Q: What surface of the target does the binder cover?

A: The target is a DUF2283 domain-containing protein from Flavobacteriales, and the binder, an antibody Fv, lies across its strands and nearby loops, a mix of hydrophobic and charged patches. Structures and effects here are computed, not measured: each outcome reflects how a model rates the predicted interface.

Q: The target sequence is: MKKKSLVLKLSDNSEVGYLYLPNHPGIGVKGASVKQLPIQKLIKGYKGADIYFDFNDKDELIGIEVLD

The starting Fv is: VH: EVQLVESGAEVKKPGASVKVSCKASGYNFARYPMHWVRQAPGQRLEWMGWIRILIGNTKYSQKFQDRVTITRDTSASTAYMELSSLRSEDTAIYYCARADRKVSYDSDSGPSIPLLYWGQGTLVTVSS VL: QSALTQPASVSGSPGQSITISCTGTSSDFDEDTYVSWFQQHPGKAPKLMLYDVSNRASGVSSRFSGSKSGNTASLTISGLQAEDEADYYCSSHDGGGVYVFGGGTKLTVL

Here is the predicted structure of the unmutated complex.
């Protein structure tokens, strides 16, 4: 069975990116993400770009948003 | 300067649909979600939903999920809210609003500033 | 969608301090949610005053302060002025961007 590919979408100026993880149900699927957490909620003292984690209704990580 | 400019007032009959636009300027449109909030006369603010501009995904309030559609046009820096099957109770001012996301290496971990920027509001009147 | 509970109205005289309460459930006010306060003058869009309980938005007077204890958040306005007469809304939101608003409190300055 073919593994789903990682997909990266960038804004026109590449300042915003979204990484679709392999278990993401697909580009354009409504309701896939129900919760987003900033990396600072998960890692105290985090230093780096702003990162947000998207979760589905089973609390599985399905996507990662990065703001540069 | 961040600005959100909404479309003009609308008068609709029951059963029709309305689509309100919100043109953003002064920032990278793809960087921030857009929220929609309404307020009927004499009533509280009601959150309707948001859209993430880059990928187009949405989250809707349970109250509105069967009738609301939020979209965007990234080339026009414009978000849209469409409400269908209008009733007189949908008479309200409809606002677009945006948070300010924190770009930070700061371990204080303060959250983004919520709903800091608001459009001027669009009055939608539903009458027979 | 549940709503946060606020008193319908409060009043005070110029120079006094007043406090507006905002009560929710434990899920509305857990450690993964954030409390904000908005001021709204008639005919105007809401204006963010406080976020994350007690942080003032840029340009907001230090006469506005906020606190939270248990499931109740409070907005305090000291040195009450005529321009403070407005409607005040609390809200809570989570990291997923879902907002719950209070019913609003009309502040009258007598």

Numbering runs sequentially along each chain, heavy (HC) and light (LC). Where do they touch?

A: HC Arg31, Leu54 and Ile55 rest on the strand around target Val16 and Tyr18. HC Arg52 and Arg101 pair with target Asp54 and Glu65, respectively, while LC loop residues meet target Lys41.

Q: Taking the best design so far as the parent each time, what does HC I55F do?

A: The mutant is far less likely to bind, by the model. Ile55 packs against target Tyr18 and Tyr20, and with phenylalanine no reliable pose emerges. The ring may be too bulky there.

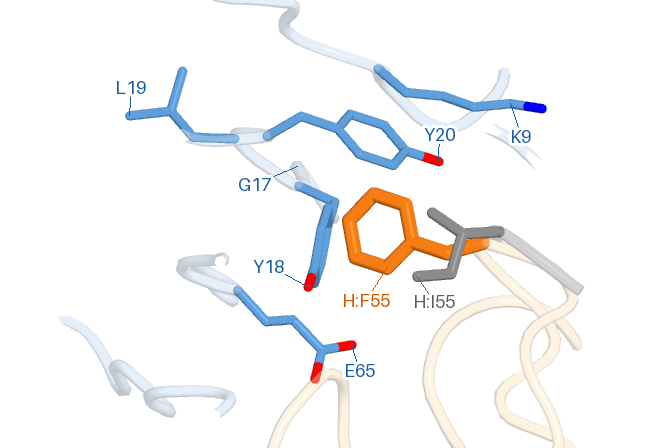
HC I55F overlaid on the parent's pose, with the old side chain gray, the new one orange, and target residues including Tyr18 and Tyr20 blue. Here and below, any dashes link polar atoms that lie close in one sampled model; the text follows the consensus of the predictions, so the two can differ.

Q: What about HC R31M with HC Y105H?

A: A large predicted loss. In the parent, Arg31 lies against target Val16 and Leu67 and hydrogen-bonds to the Asp68 backbone, while Tyr105 rests on target Gly48. Methionine cannot donate that bond, but the mutant's pose is uncertain and neither swap is isolated.

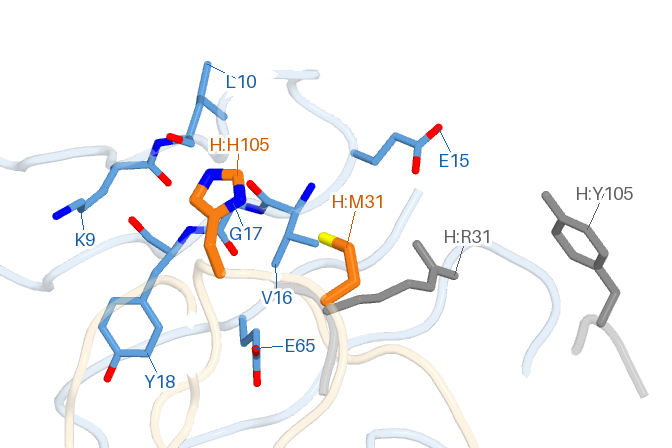
HC R31M and Y105H overlaid on the parent's pose, with target Glu15, Val16 and Tyr18.

Q: And HC G56D with HC P111V?

A: The pair ranks better and becomes the parent. Neither position touches the target steadily, before or after. HC Asn57 gains a hydrogen bond to the target Gly31 backbone, while HC Val103 and LC Glu31 lose backbone bonds. The contacts leave the gain unexplained.

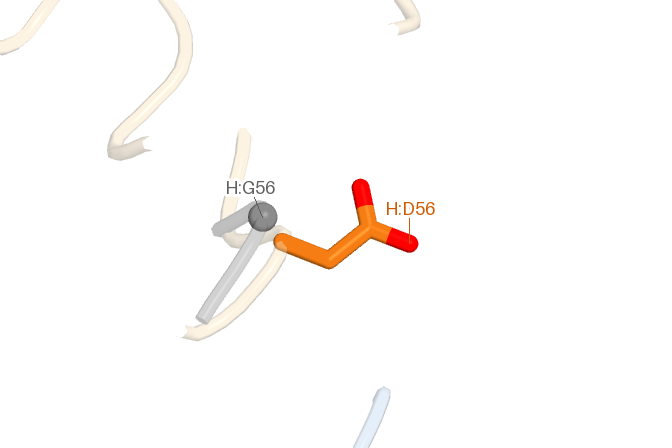
HC G56D, with no target residue near enough to draw.

Q: How does HC Y105E fare?

A: It ranks about level, so the parent stays. Here neither tyrosine nor glutamate holds a lasting contact, which may explain the tolerance, although the HC Asn57 bond disappears.

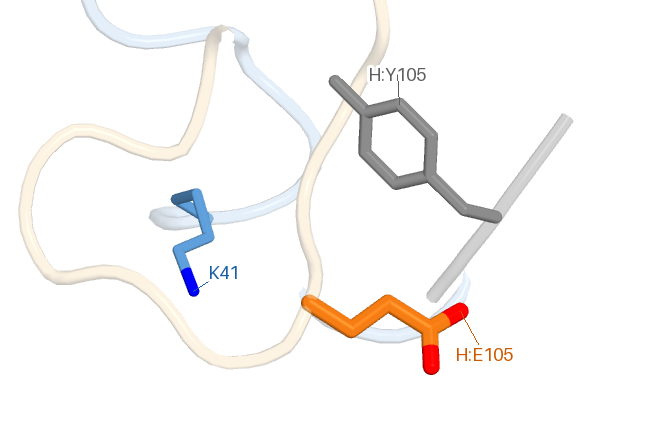
HC Y105E and target Lys41, with the parent overlaid on the mutant's pose.

Q: What happens with HC N28G?

A: No real change is predicted, and the swap is dropped. Glycine gives up hydrogen bonds to target Asn13 and Glu15, while HC Arg31 and LC Glu31 pick up others. The Asn28 bonds seem dispensable.

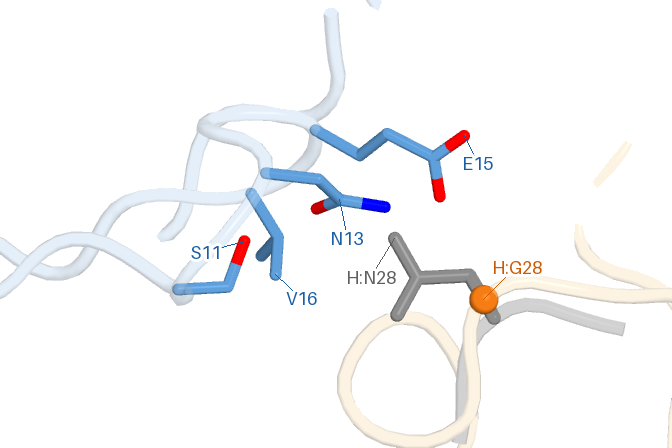
HC N28G beside target Asn13 and Glu15.

Q: And HC N28T with LC D32T?

A: They are expected neither to help nor to hurt, and are not kept. Threonine's hydroxyl preserves the bonds to target Asn13 and Glu15, and the residue also packs against Glu15. LC position 32 has no steady contact in either design.

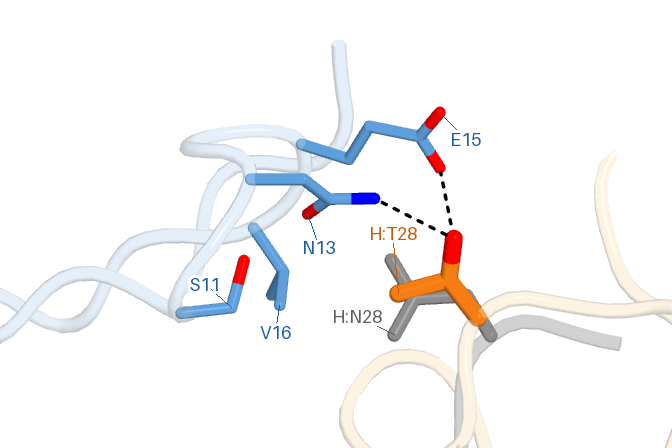
HC N28T near target Asn13 and Glu15.

Q: What does HC R52K do?

A: It is expected to hurt, so arginine stays. In this parent, Arg52 forms salt bridges with target Asp54 and Glu65; lysine keeps only Asp54. Arginine's broad guanidinium group probably spans the acids better.

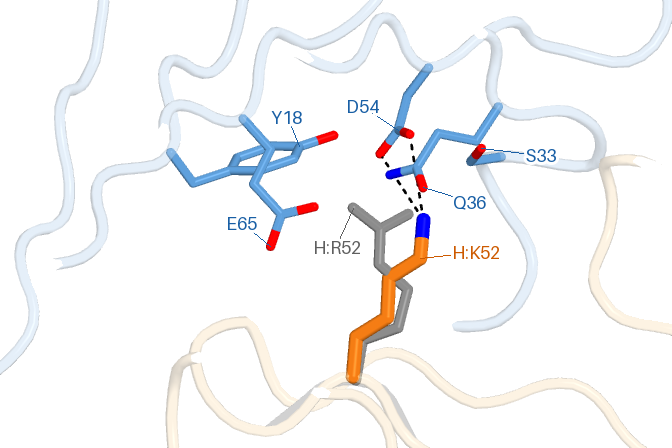
HC R52K with target Asp54 and Glu65.

Q: How about HC I55W?

A: This mutant ranks far worse and is discarded. The isoleucine's fit against target Tyr18 and Tyr20 gives way to no dependable pose. As with phenylalanine, an aromatic ring seems too large.

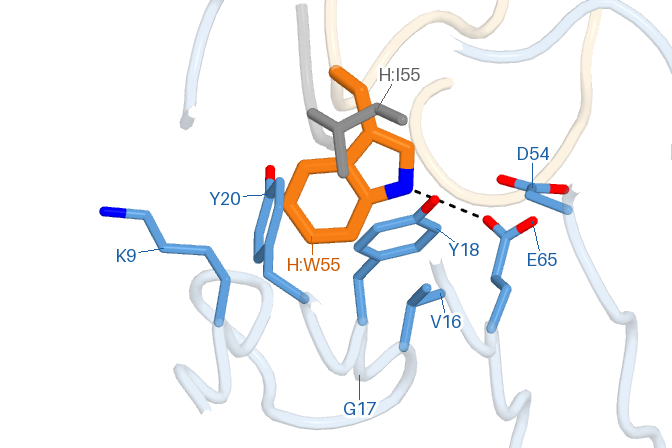
HC I55W with target Tyr18 and Tyr20.

Q: What comes of HC A30L with HC N57D?

A: A predicted gain, and both are carried forward. Where alanine only grazes target Ser11 and Val16, leucine settles against Ser11. Asp57 keeps the bond to the target Gly31 backbone and adds packing against target Lys30, whose positive charge should suit it. HC Asn28 loses its bond to target Asn13. Either swap could be responsible.

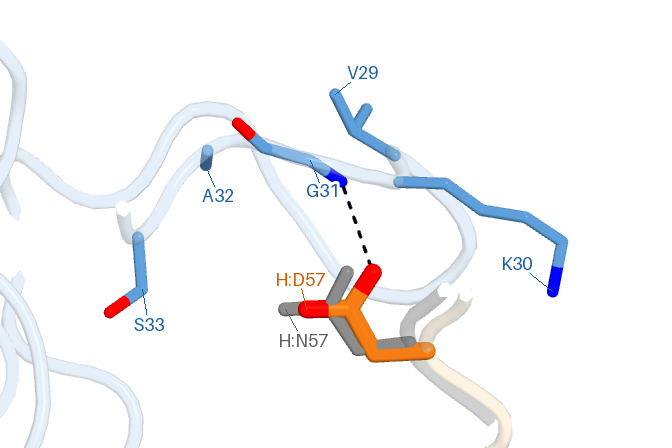
HC N57D by target Lys30 and Gly31.

Q: And HC L54V with HC D56N?

A: The mutant is expected to be a weaker binder and is set aside. Leu54 covers target Lys9, Ser11, Val16 and Gly17; the shorter valine packs only against Val16, with a backbone bond to Lys9. Asp56 by now forms a salt bridge with target Lys30, which neutral asparagine loses while keeping the backbone bond. Either loss could matter.

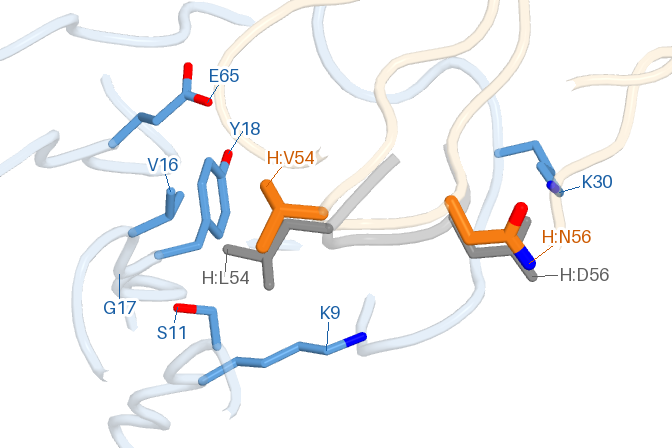
HC L54V and D56N with target Lys9, Val16 and Lys30.

Q: What about HC R52Y with HC R101K?

A: Together they rank far worse, and the parent stands. The new tyrosine packs against target Tyr18 and Glu65 and hydrogen-bonds to Glu65, but forfeits Arg52's salt bridges. Lys101 still reaches target Gln36, Tyr52 and Glu65, though no longer Leu67. Given R52K, losing Arg52 plausibly contributes, but the effects are not separated.

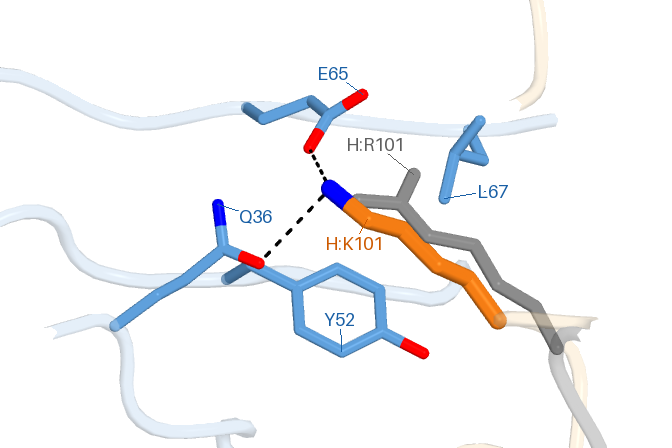
HC R101K among target Gln36, Tyr52, Glu65 and Leu67.

Q: What does LC G95D do?

A: It makes the design more likely to bind, by the model, and joins the parent. The backbone hydrogen bond to target Gln36 persists, and the new side chain packs against target Lys35 and Leu37. HC Arg101 also gains a backbone bond to target Tyr52. Added packing is the likely reason; the neighboring lysine may suit an acid, though no salt bridge appears.

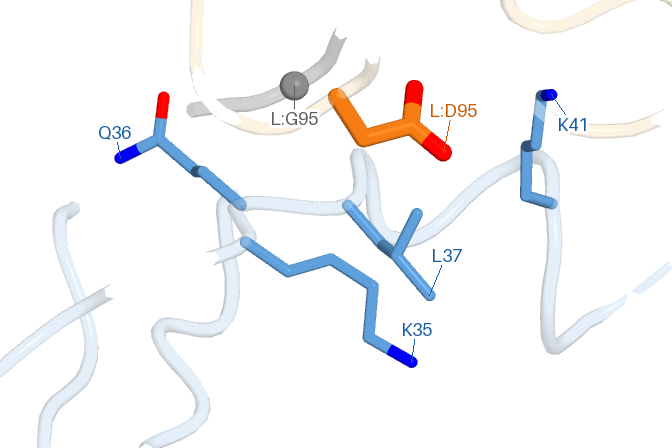
LC G95D alongside target Lys35, Gln36 and Leu37.

Q: And HC R31N with HC I55W?

A: A large loss is predicted, so neither is kept. Asn31 hardly reaches target Val16 and Leu67 and lacks the bond to Asp68. Trp55 lies against target Lys9 and Tyr18 and bonds to Glu65, but leaves Tyr20, and HC Leu30 and Leu54 lose packing. Tryptophan alone already ranks far worse, so the cost of R31N is unclear.

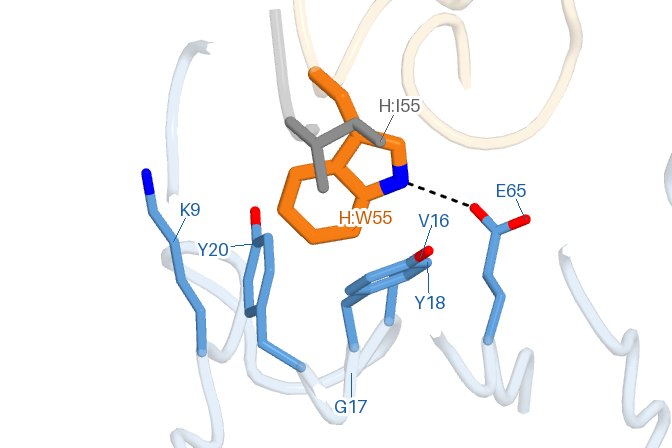
HC I55W with target Lys9, Tyr18, Tyr20 and Glu65.

Q: How does HC Y105E fare in this parent?

A: Again the ranking hardly moves, and tyrosine stays. Tyr105 now leans on target Lys47, whereas glutamate finds no steady partner despite its opposite charge. A new salt bridge from HC Arg31 to target Asp50 may compensate.

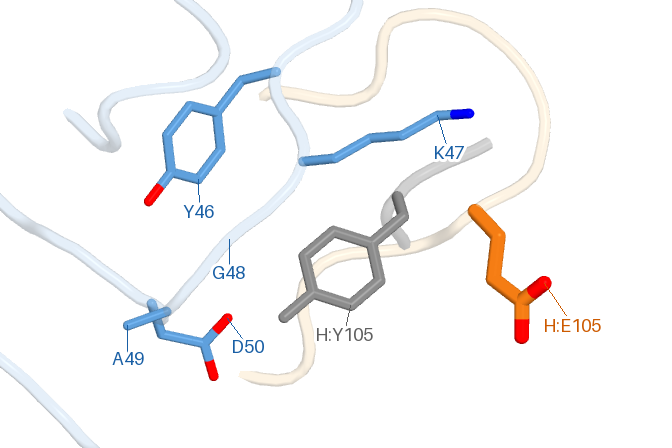
HC Y105E near target Lys47 and Gly48.

Q: What about HC D56T with HC R101E?

A: The combination is expected to hurt and is dropped. Thr56 loses the salt bridge and backbone bond to target Lys30. Arg101 engages target Gln36, Tyr52, Glu65 and Leu67, while glutamate makes just a hydrogen bond to Tyr52. Both swaps remove charge pairing, so either may contribute.

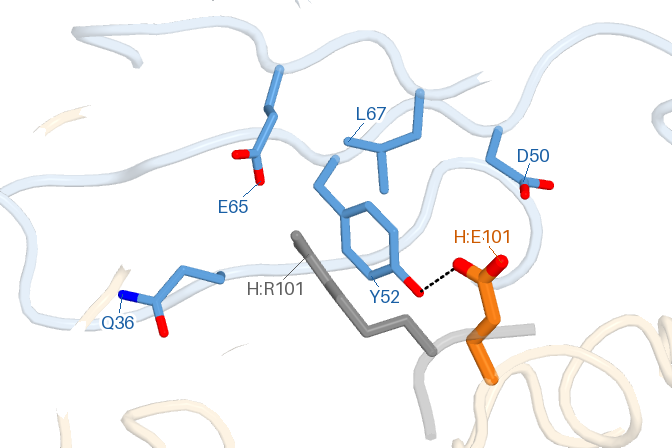
HC R101E with target Gln36, Tyr52, Glu65 and Leu67.

Q: And HC V103P?

A: It is predicted to be neutral, leaving the parent unchanged. Valine packs against target Gln40, which proline only brushes. HC Ser104 takes over that contact, perhaps offsetting the loss.

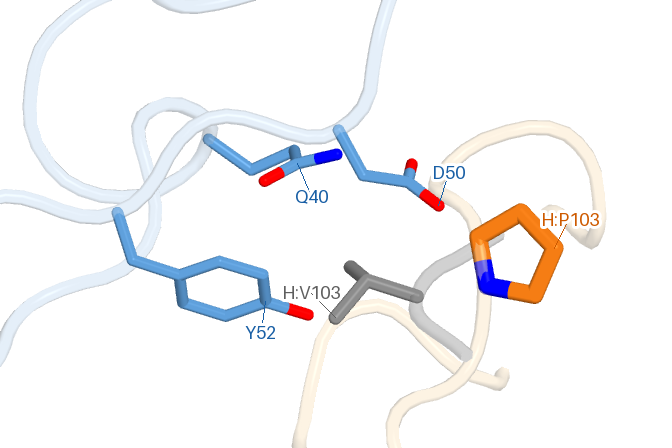
HC V103P near target Gln40 and Asp50.

Q: What does HC S109L do?

A: It ranks about the same and is not adopted. Serine and leucine alike only skim target Lys41, so the extra bulk apparently finds nothing to fill.

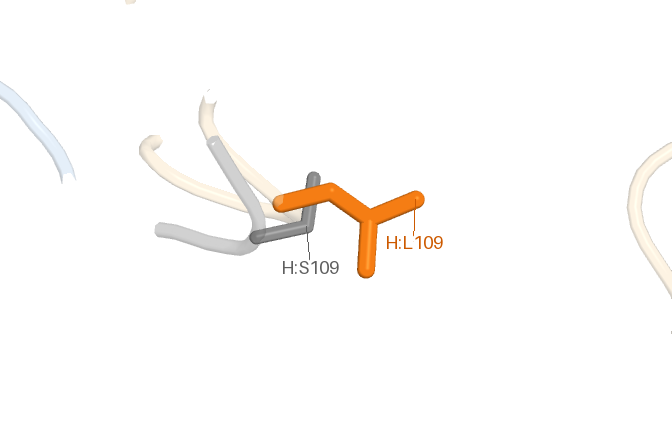
HC S109L, with no target residue close enough to show.

Q: Which design comes out best overall?

A: The one carrying HC A30L, G56D, N57D and P111V with LC G95D. It ranks far better than the start, and its interface is predicted with confidence.

Its sequence is: VH: EVQLVESGAEVKKPGASVKVSCKASGYNFLRYPMHWVRQAPGQRLEWMGWIRILIDDTKYSQKFQDRVTITRDTSASTAYMELSSLRSEDTAIYYCARADRKVSYDSDSGVSIPLLYWGQGTLVTVSS VL: QSALTQPASVSGSPGQSITISCTGTSSDFDEDTYVSWFQQHPGKAPKLMLYDVSNRASGVSSRFSGSKSGNTASLTISGLQAEDEADYYCSSHDDGGVYVFGGGTKLTVL

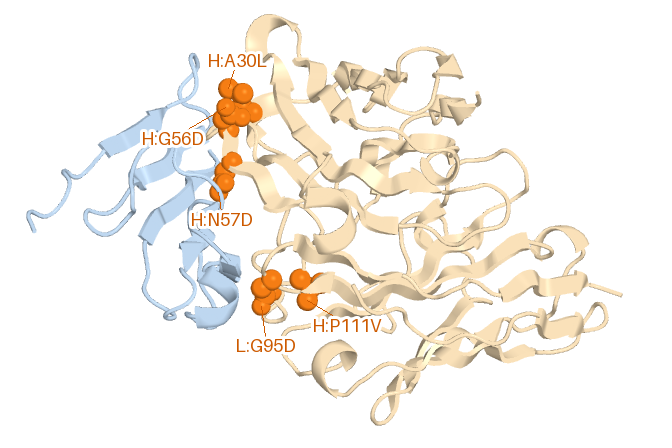
The final complex, target pale blue and binder pale orange, with side chains that differ from the start as orange spheres.

Q: What does this target want from a binder?

A: The predictions most clearly favor HC Ile55 against target Tyr18 and Tyr20, HC Arg52 spanning target Asp54 and Glu65, and LC Asp95 beside target Lys35 and Leu37.

On evidence from paired swaps only, they also favor leucines at HC 30 and 54 near target Ser11, aspartates at HC 56 and 57 facing target Lys30, and arginines at HC 31 and 101, which combine packing against target Leu67 with polar bonds. HC 28, 103, 105 and 109 tolerate the swaps tried, without predicted gain.

The predictions argue against aromatic rings at HC 55 and replacing HC Arg52, even with lysine, and, less certainly, against shortening HC Leu54 or removing the charge pairing at HC 56 and 101.